The starting design is a 63-residue minibinder that lays two helices against its target, an enterobacterial protein-N(Pi)-phosphohistidine--sugar phosphotransferase.

Target sequence: MVNIVHTRLDDRYIHGQVATGWIPHTQANLVVICNDAVAEDEMRKQLISIAAPEGVGVRYFSVQKTIDVIHQASQKQHILLMADNPLDALKLVENGVPIKELNLGNRAYSTAHDINVYKSYHVNHEEKLALDALVSKGVNVYYALTPNDSKQAYKG

Starting binder: MPRFGRFSEYEAYIFYLAYTILAQGDPRKKRQGKRVLRRFLRENPSLSPEVRREARALIEAPQ

Nothing here was tested at the bench: the structures and all effects on binding are a model's predictions.

The binder's I14, L17 and I21 (first helix) and Q32, V36, R39 and F40 (second helix) cover a hydrophobic stretch of target helix formed by M43, L47, I48, I50 and A51. Around this, binder Y10, Y13, Y16 and T20 meet the target's polar D41, R44, D11, R12 and H15. Binder Q24 and K29 hydrogen-bond to the target backbone, and R28 pairs with target E54. Each design below mutates the template, meaning the best design so far, and is compared with it.

What happens with I21->A, in the binder's first helix?

Prediction: The design comes out behind. Isoleucine rests against target L47, I50 and A51, whereas alanine reaches only I50, and binder Q24 loses its hydrogen bond to the A51 backbone. The larger side chain probably helps seat this end of the helix.

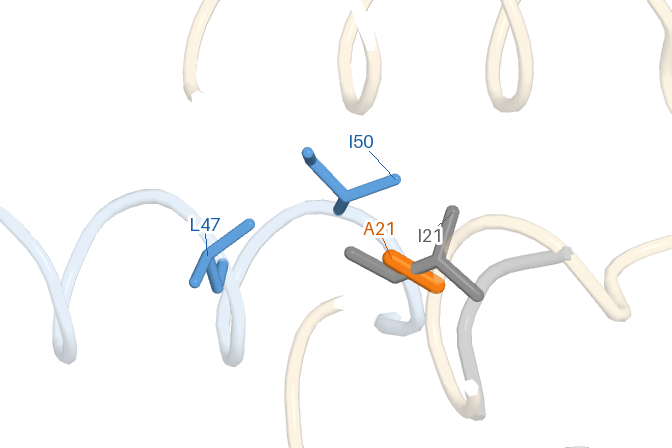
I21->A near target L47 and I50, with the old binder laid onto the new pose (old side chain gray, new one orange, target residues blue). Dashes in these pictures mark polar contacts in a single prediction; some don't hold up in repeat predictions, and the text doesn't count them.

How does Y10->H, earlier in that helix, fare?

Prediction: It finishes about level, and the template stays. Histidine keeps the hydrogen bond to target D41 but gives up tyrosine's packing against D41 and R44, which suggests that this packing contributes little.

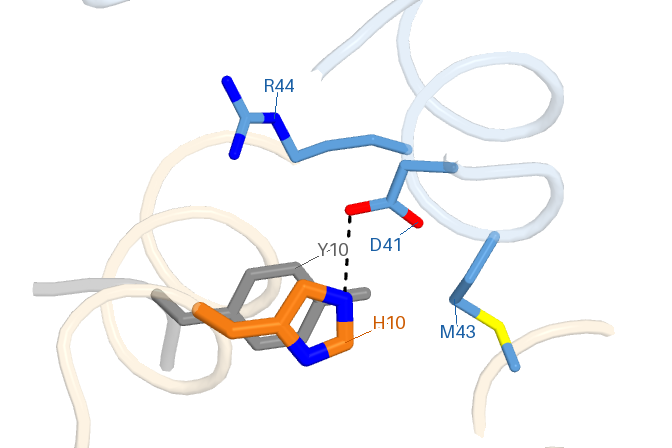
Y10->H beside target D41, M43 and R44.

What does I14->V do in the first helix?

Prediction: This one falls behind. Valine, a carbon smaller, still touches target L47 but no longer M43, and binder V36 loses M43 too. Isoleucine's extra reach seems to help close the hydrophobic surface around that methionine.

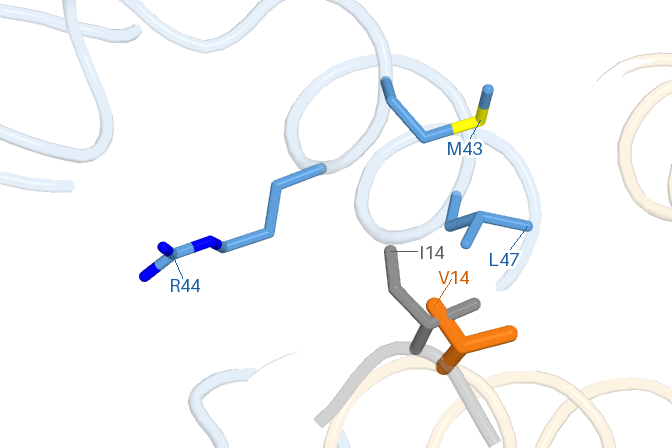
I14->V with target M43, R44 and L47.

And R39->V, in the second helix?

Prediction: The design comes out roughly even and is not kept. Arginine lies against target M43, while valine only grazes it, so this particular contact appears dispensable.

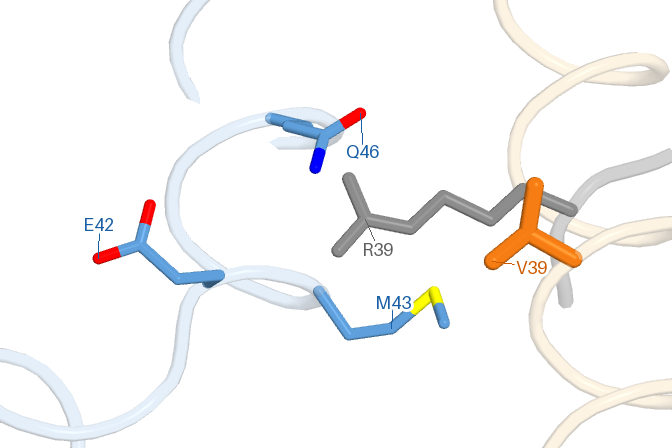
R39->V near target E42, M43 and Q46.

Where does Q32->F, also in the second helix, leave the design?

Prediction: Far behind. Glutamine sits against target I50, but with phenylalanine the binder cannot be placed reliably, so there are no new contacts to interpret. A rigid ring may be too bulky here, even beside a hydrophobic partner.

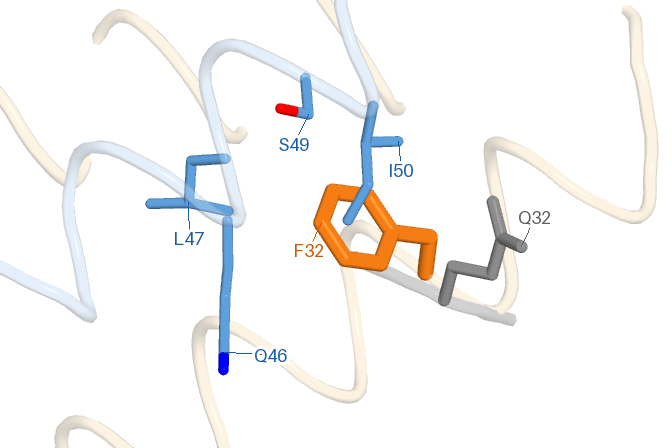
Q32->F laid onto the earlier design's pose, with target Q46, L47, S49 and I50.

What follows from T20->K, in the first helix?

Prediction: It comes out behind. Threonine touches target H15, while lysine finds no lasting partner. Binder Y13 gains a hydrogen bond to the target's D11 backbone, but binder L17 loses target I48, and binder I21 and Q24 lose target A51. A positive charge may be unwelcome so near target R12.

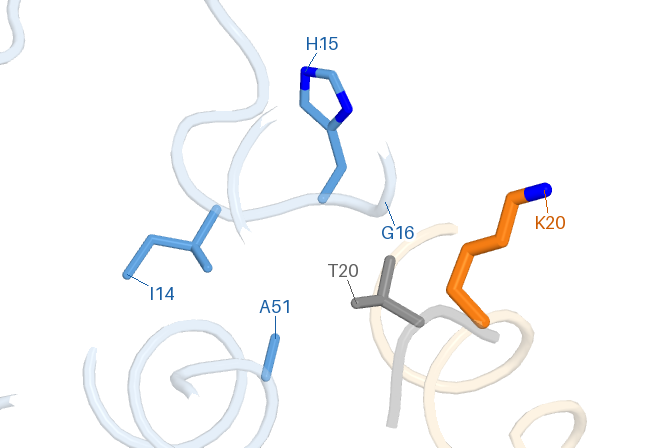
T20->K with target I14, H15, G16 and A51.

What follows from T20->D, at the same position?

Prediction: It comes out ahead and becomes the template. Aspartate keeps the contact with target H15 and settles against target R12, forming a salt bridge, although binder I21 loses target A51. Taken with the lysine result, this points to charge complementarity as the likely gain.

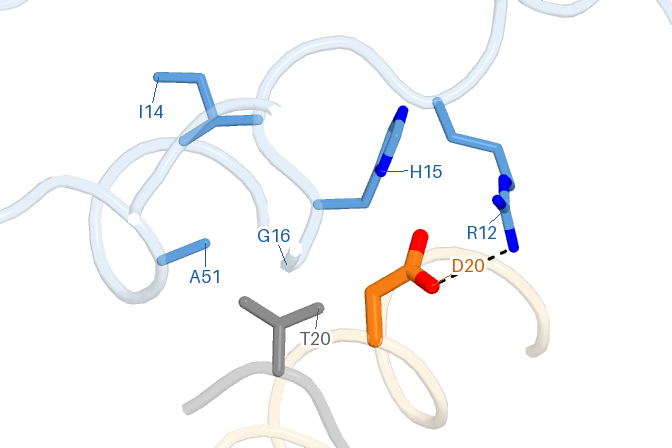
T20->D with target R12, I14, H15, G16 and A51.

How does the design respond to K29->A, in the second helix?

Prediction: It drops far behind. In the template, lysine lies along target I50 and hydrogen-bonds to the backbone of A51 and A52. With alanine the binder adopts a different pose, in which position 29 touches the target's T20. The lysine plausibly fixes the binder's orientation.

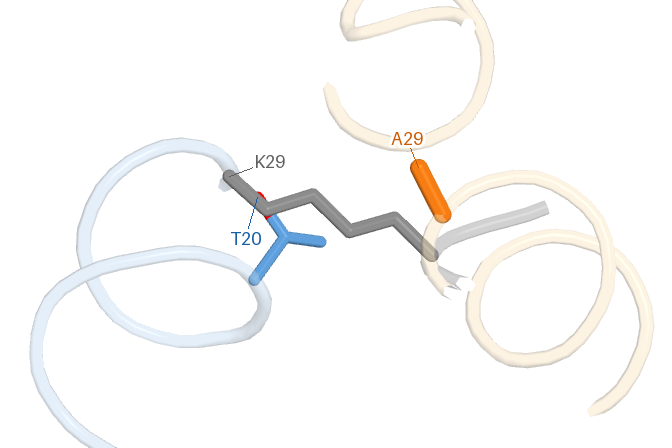
K29->A and target T20, with the old binder laid onto the new pose.

What about F40->E, further along the second helix?

Prediction: The design lands far behind. Phenylalanine covers target M43, and the glutamate variant yields no trustworthy placement. The likely cost is trading a nonpolar contact for a charge that methionine cannot satisfy.

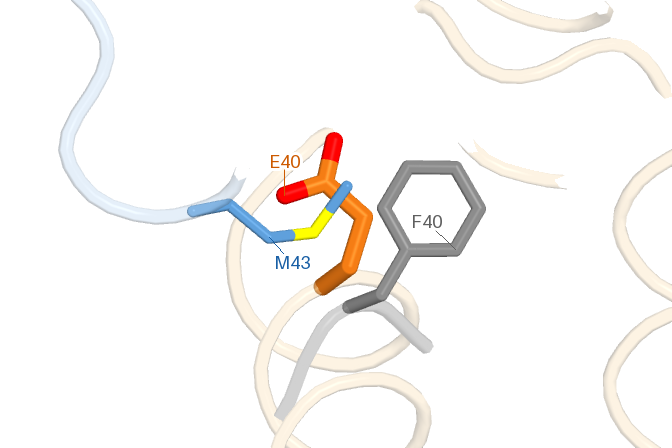
F40->E beside target M43.

Returning to position 29, what does K29->L do?

Prediction: It comes out behind. Leucine preserves the packing against target I50, but its side chain cannot make lysine's backbone hydrogen bonds, and binder R28 loses its salt bridge to target E54. Since alanine fares worse still, both lysine's carbon chain and its amino group seem to count.

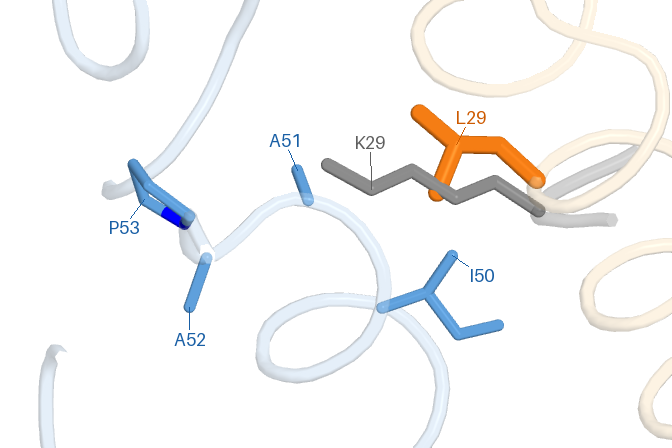
K29->L with target I50, A51, A52 and P53.

What is the effect of R6->Q, in a binder loop?

Prediction: The design stays about level, leaving the template unchanged. Neither side chain makes a persistent contact with the target, which probably explains the indifference.

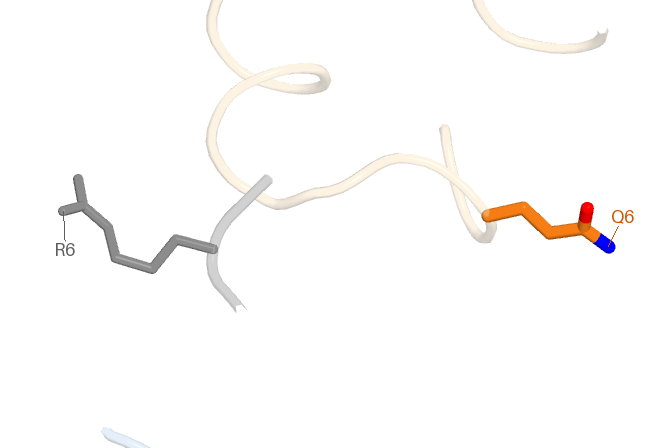
R6->Q, with the old binder laid onto the new pose and no target residue near enough to draw.

How does Y16->Q, in the first helix, compare?

Prediction: It moves ahead and joins D20 in the template. Tyrosine and glutamine both lie against target R12, so the contacts do not explain the gain. A smaller, flexible polar group may simply fit better beside the arginine.

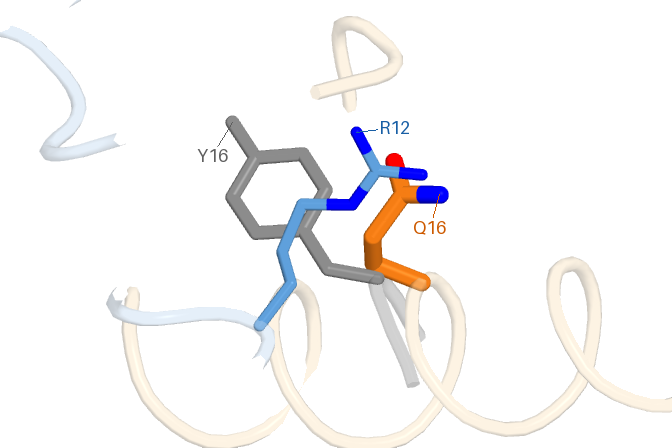
Y16->Q beside target R12.

What comes of R28->N, early in the second helix?

Prediction: The two designs run about even, and R28 stays. Arginine's salt bridge to target E54 disappears, and asparagine makes no stable contact in its place. A charge pair at the rim may be worth little because water competes for both partners.

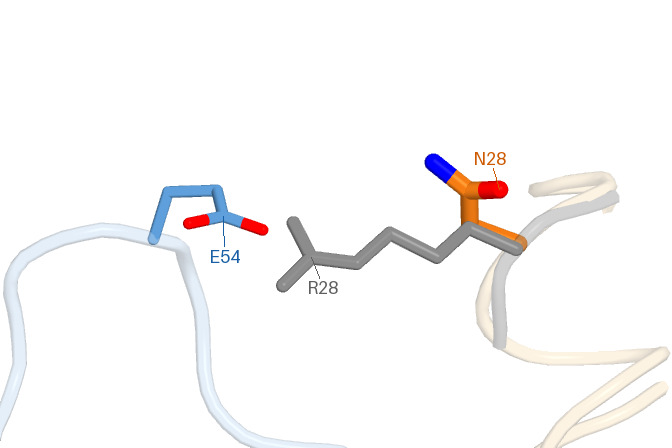
R28->N near target E54.

Where does Y13->H, in the binder's first helix, place the design?

Prediction: Ahead, and the mutation is carried forward. In the template, tyrosine touches and hydrogen-bonds to target D11. Histidine bonds to the D11 backbone and also to target R44, against which it rests, while binder I14 gains contact with R44. The compact ring, able to donate and accept hydrogen bonds, seems well suited to bridging the target's loop and helix.

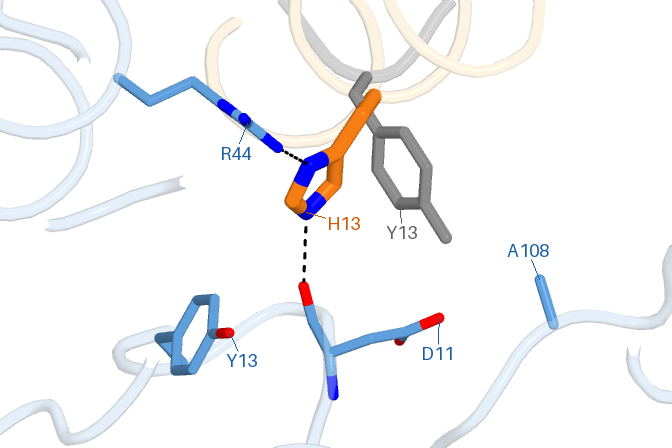
Binder Y13->H with the target's D11, Y13, R44 and A108.

What happens with L17->N, one turn further along?

Prediction: The design falls behind. Leucine contacts target R12, R44, L47 and I48. Asparagine hydrogen-bonds to R44 and the R12 backbone but packs only against L47. Elsewhere, binder H13 loses its bond to target D11, binder K29 trades the backbone of target A51 for that of I50, and binder F4 reaches target A108. The new polar bonds apparently do not repay what is lost.

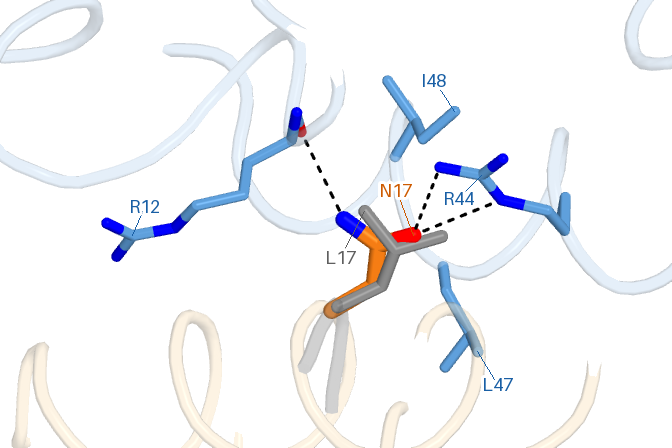
L17->N among target R12, R44, L47 and I48.

Back in the second helix, how does Q32->A fare?

Prediction: It comes out about level and is not adopted. Alanine still touches target I50, though binder I14 loses target R44. Set beside the phenylalanine result, this suggests that position 32 tolerates trimming much better than added bulk.

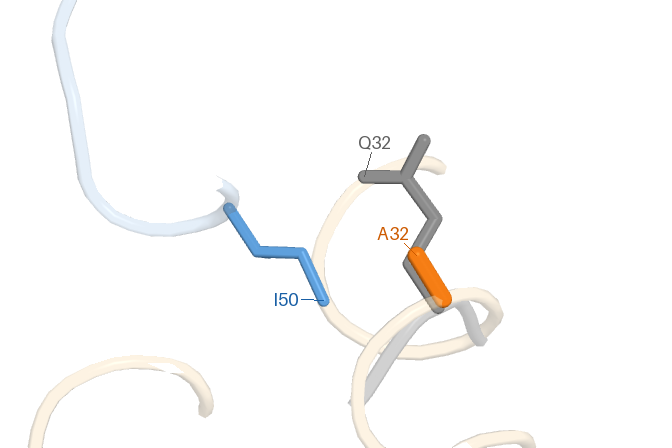
Q32->A beside target I50.

What does L17->I do in the first helix?

Prediction: It comes out behind. Isoleucine retains target R44, L47 and I48 but misses R12. As the two side chains are equal in size and similarly hydrophobic, leucine's branching pattern probably makes the difference.

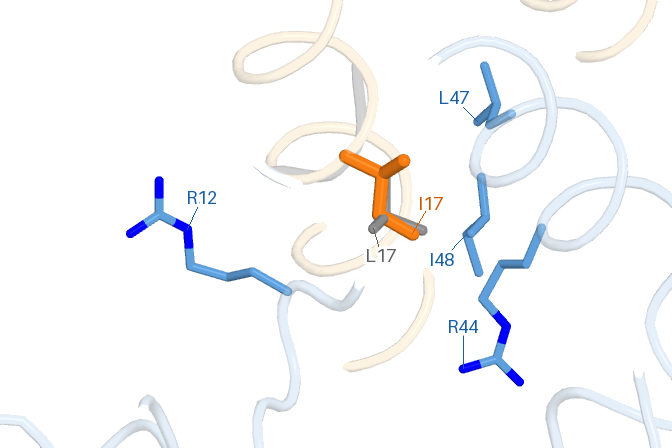
L17->I among target R12, R44, L47 and I48.

The best design overall carries Y13->H/Y16->Q/T20->D. It comes out far ahead of the starting design in the prediction, with a confidently modelled interface.

Final binder: MPRFGRFSEYEAHIFQLAYDILAQGDPRKKRQGKRVLRRFLRENPSLSPEVRREARALIEAPQ

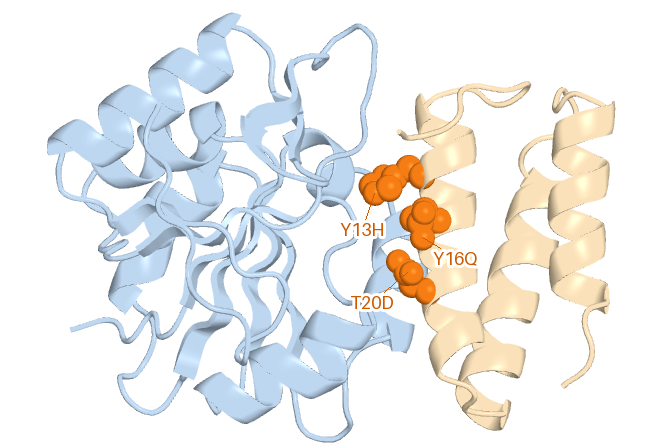
The whole final complex, with the target pale blue, the binder pale orange and the side chains that differ from the start as orange spheres.

For this target, the predictions favor a closely fitted hydrophobic core over its M43, L47, I48 and I50, supplied by the binder's I14, L17, I21 and F40, with the untested V36 alongside. They also favor lysine at binder position 29, which reaches across target I50 to the backbone beyond. On the polar flank, the preferred binder residues are aspartate at 20 and glutamine at 16, both facing target R12, and histidine at 13, linking target D11 and R44.

Binder positions 6, 10, 28 and 39 tolerate the replacements tried, and 32 accepts alanine. The changes to avoid, according to the predictions, are shortening 14 or 21, making 17 polar or rebranching it, replacing the lysine at 29 with a nonpolar residue, and placing a positive charge at 20, a bulky ring at 32 or a negative charge at 40.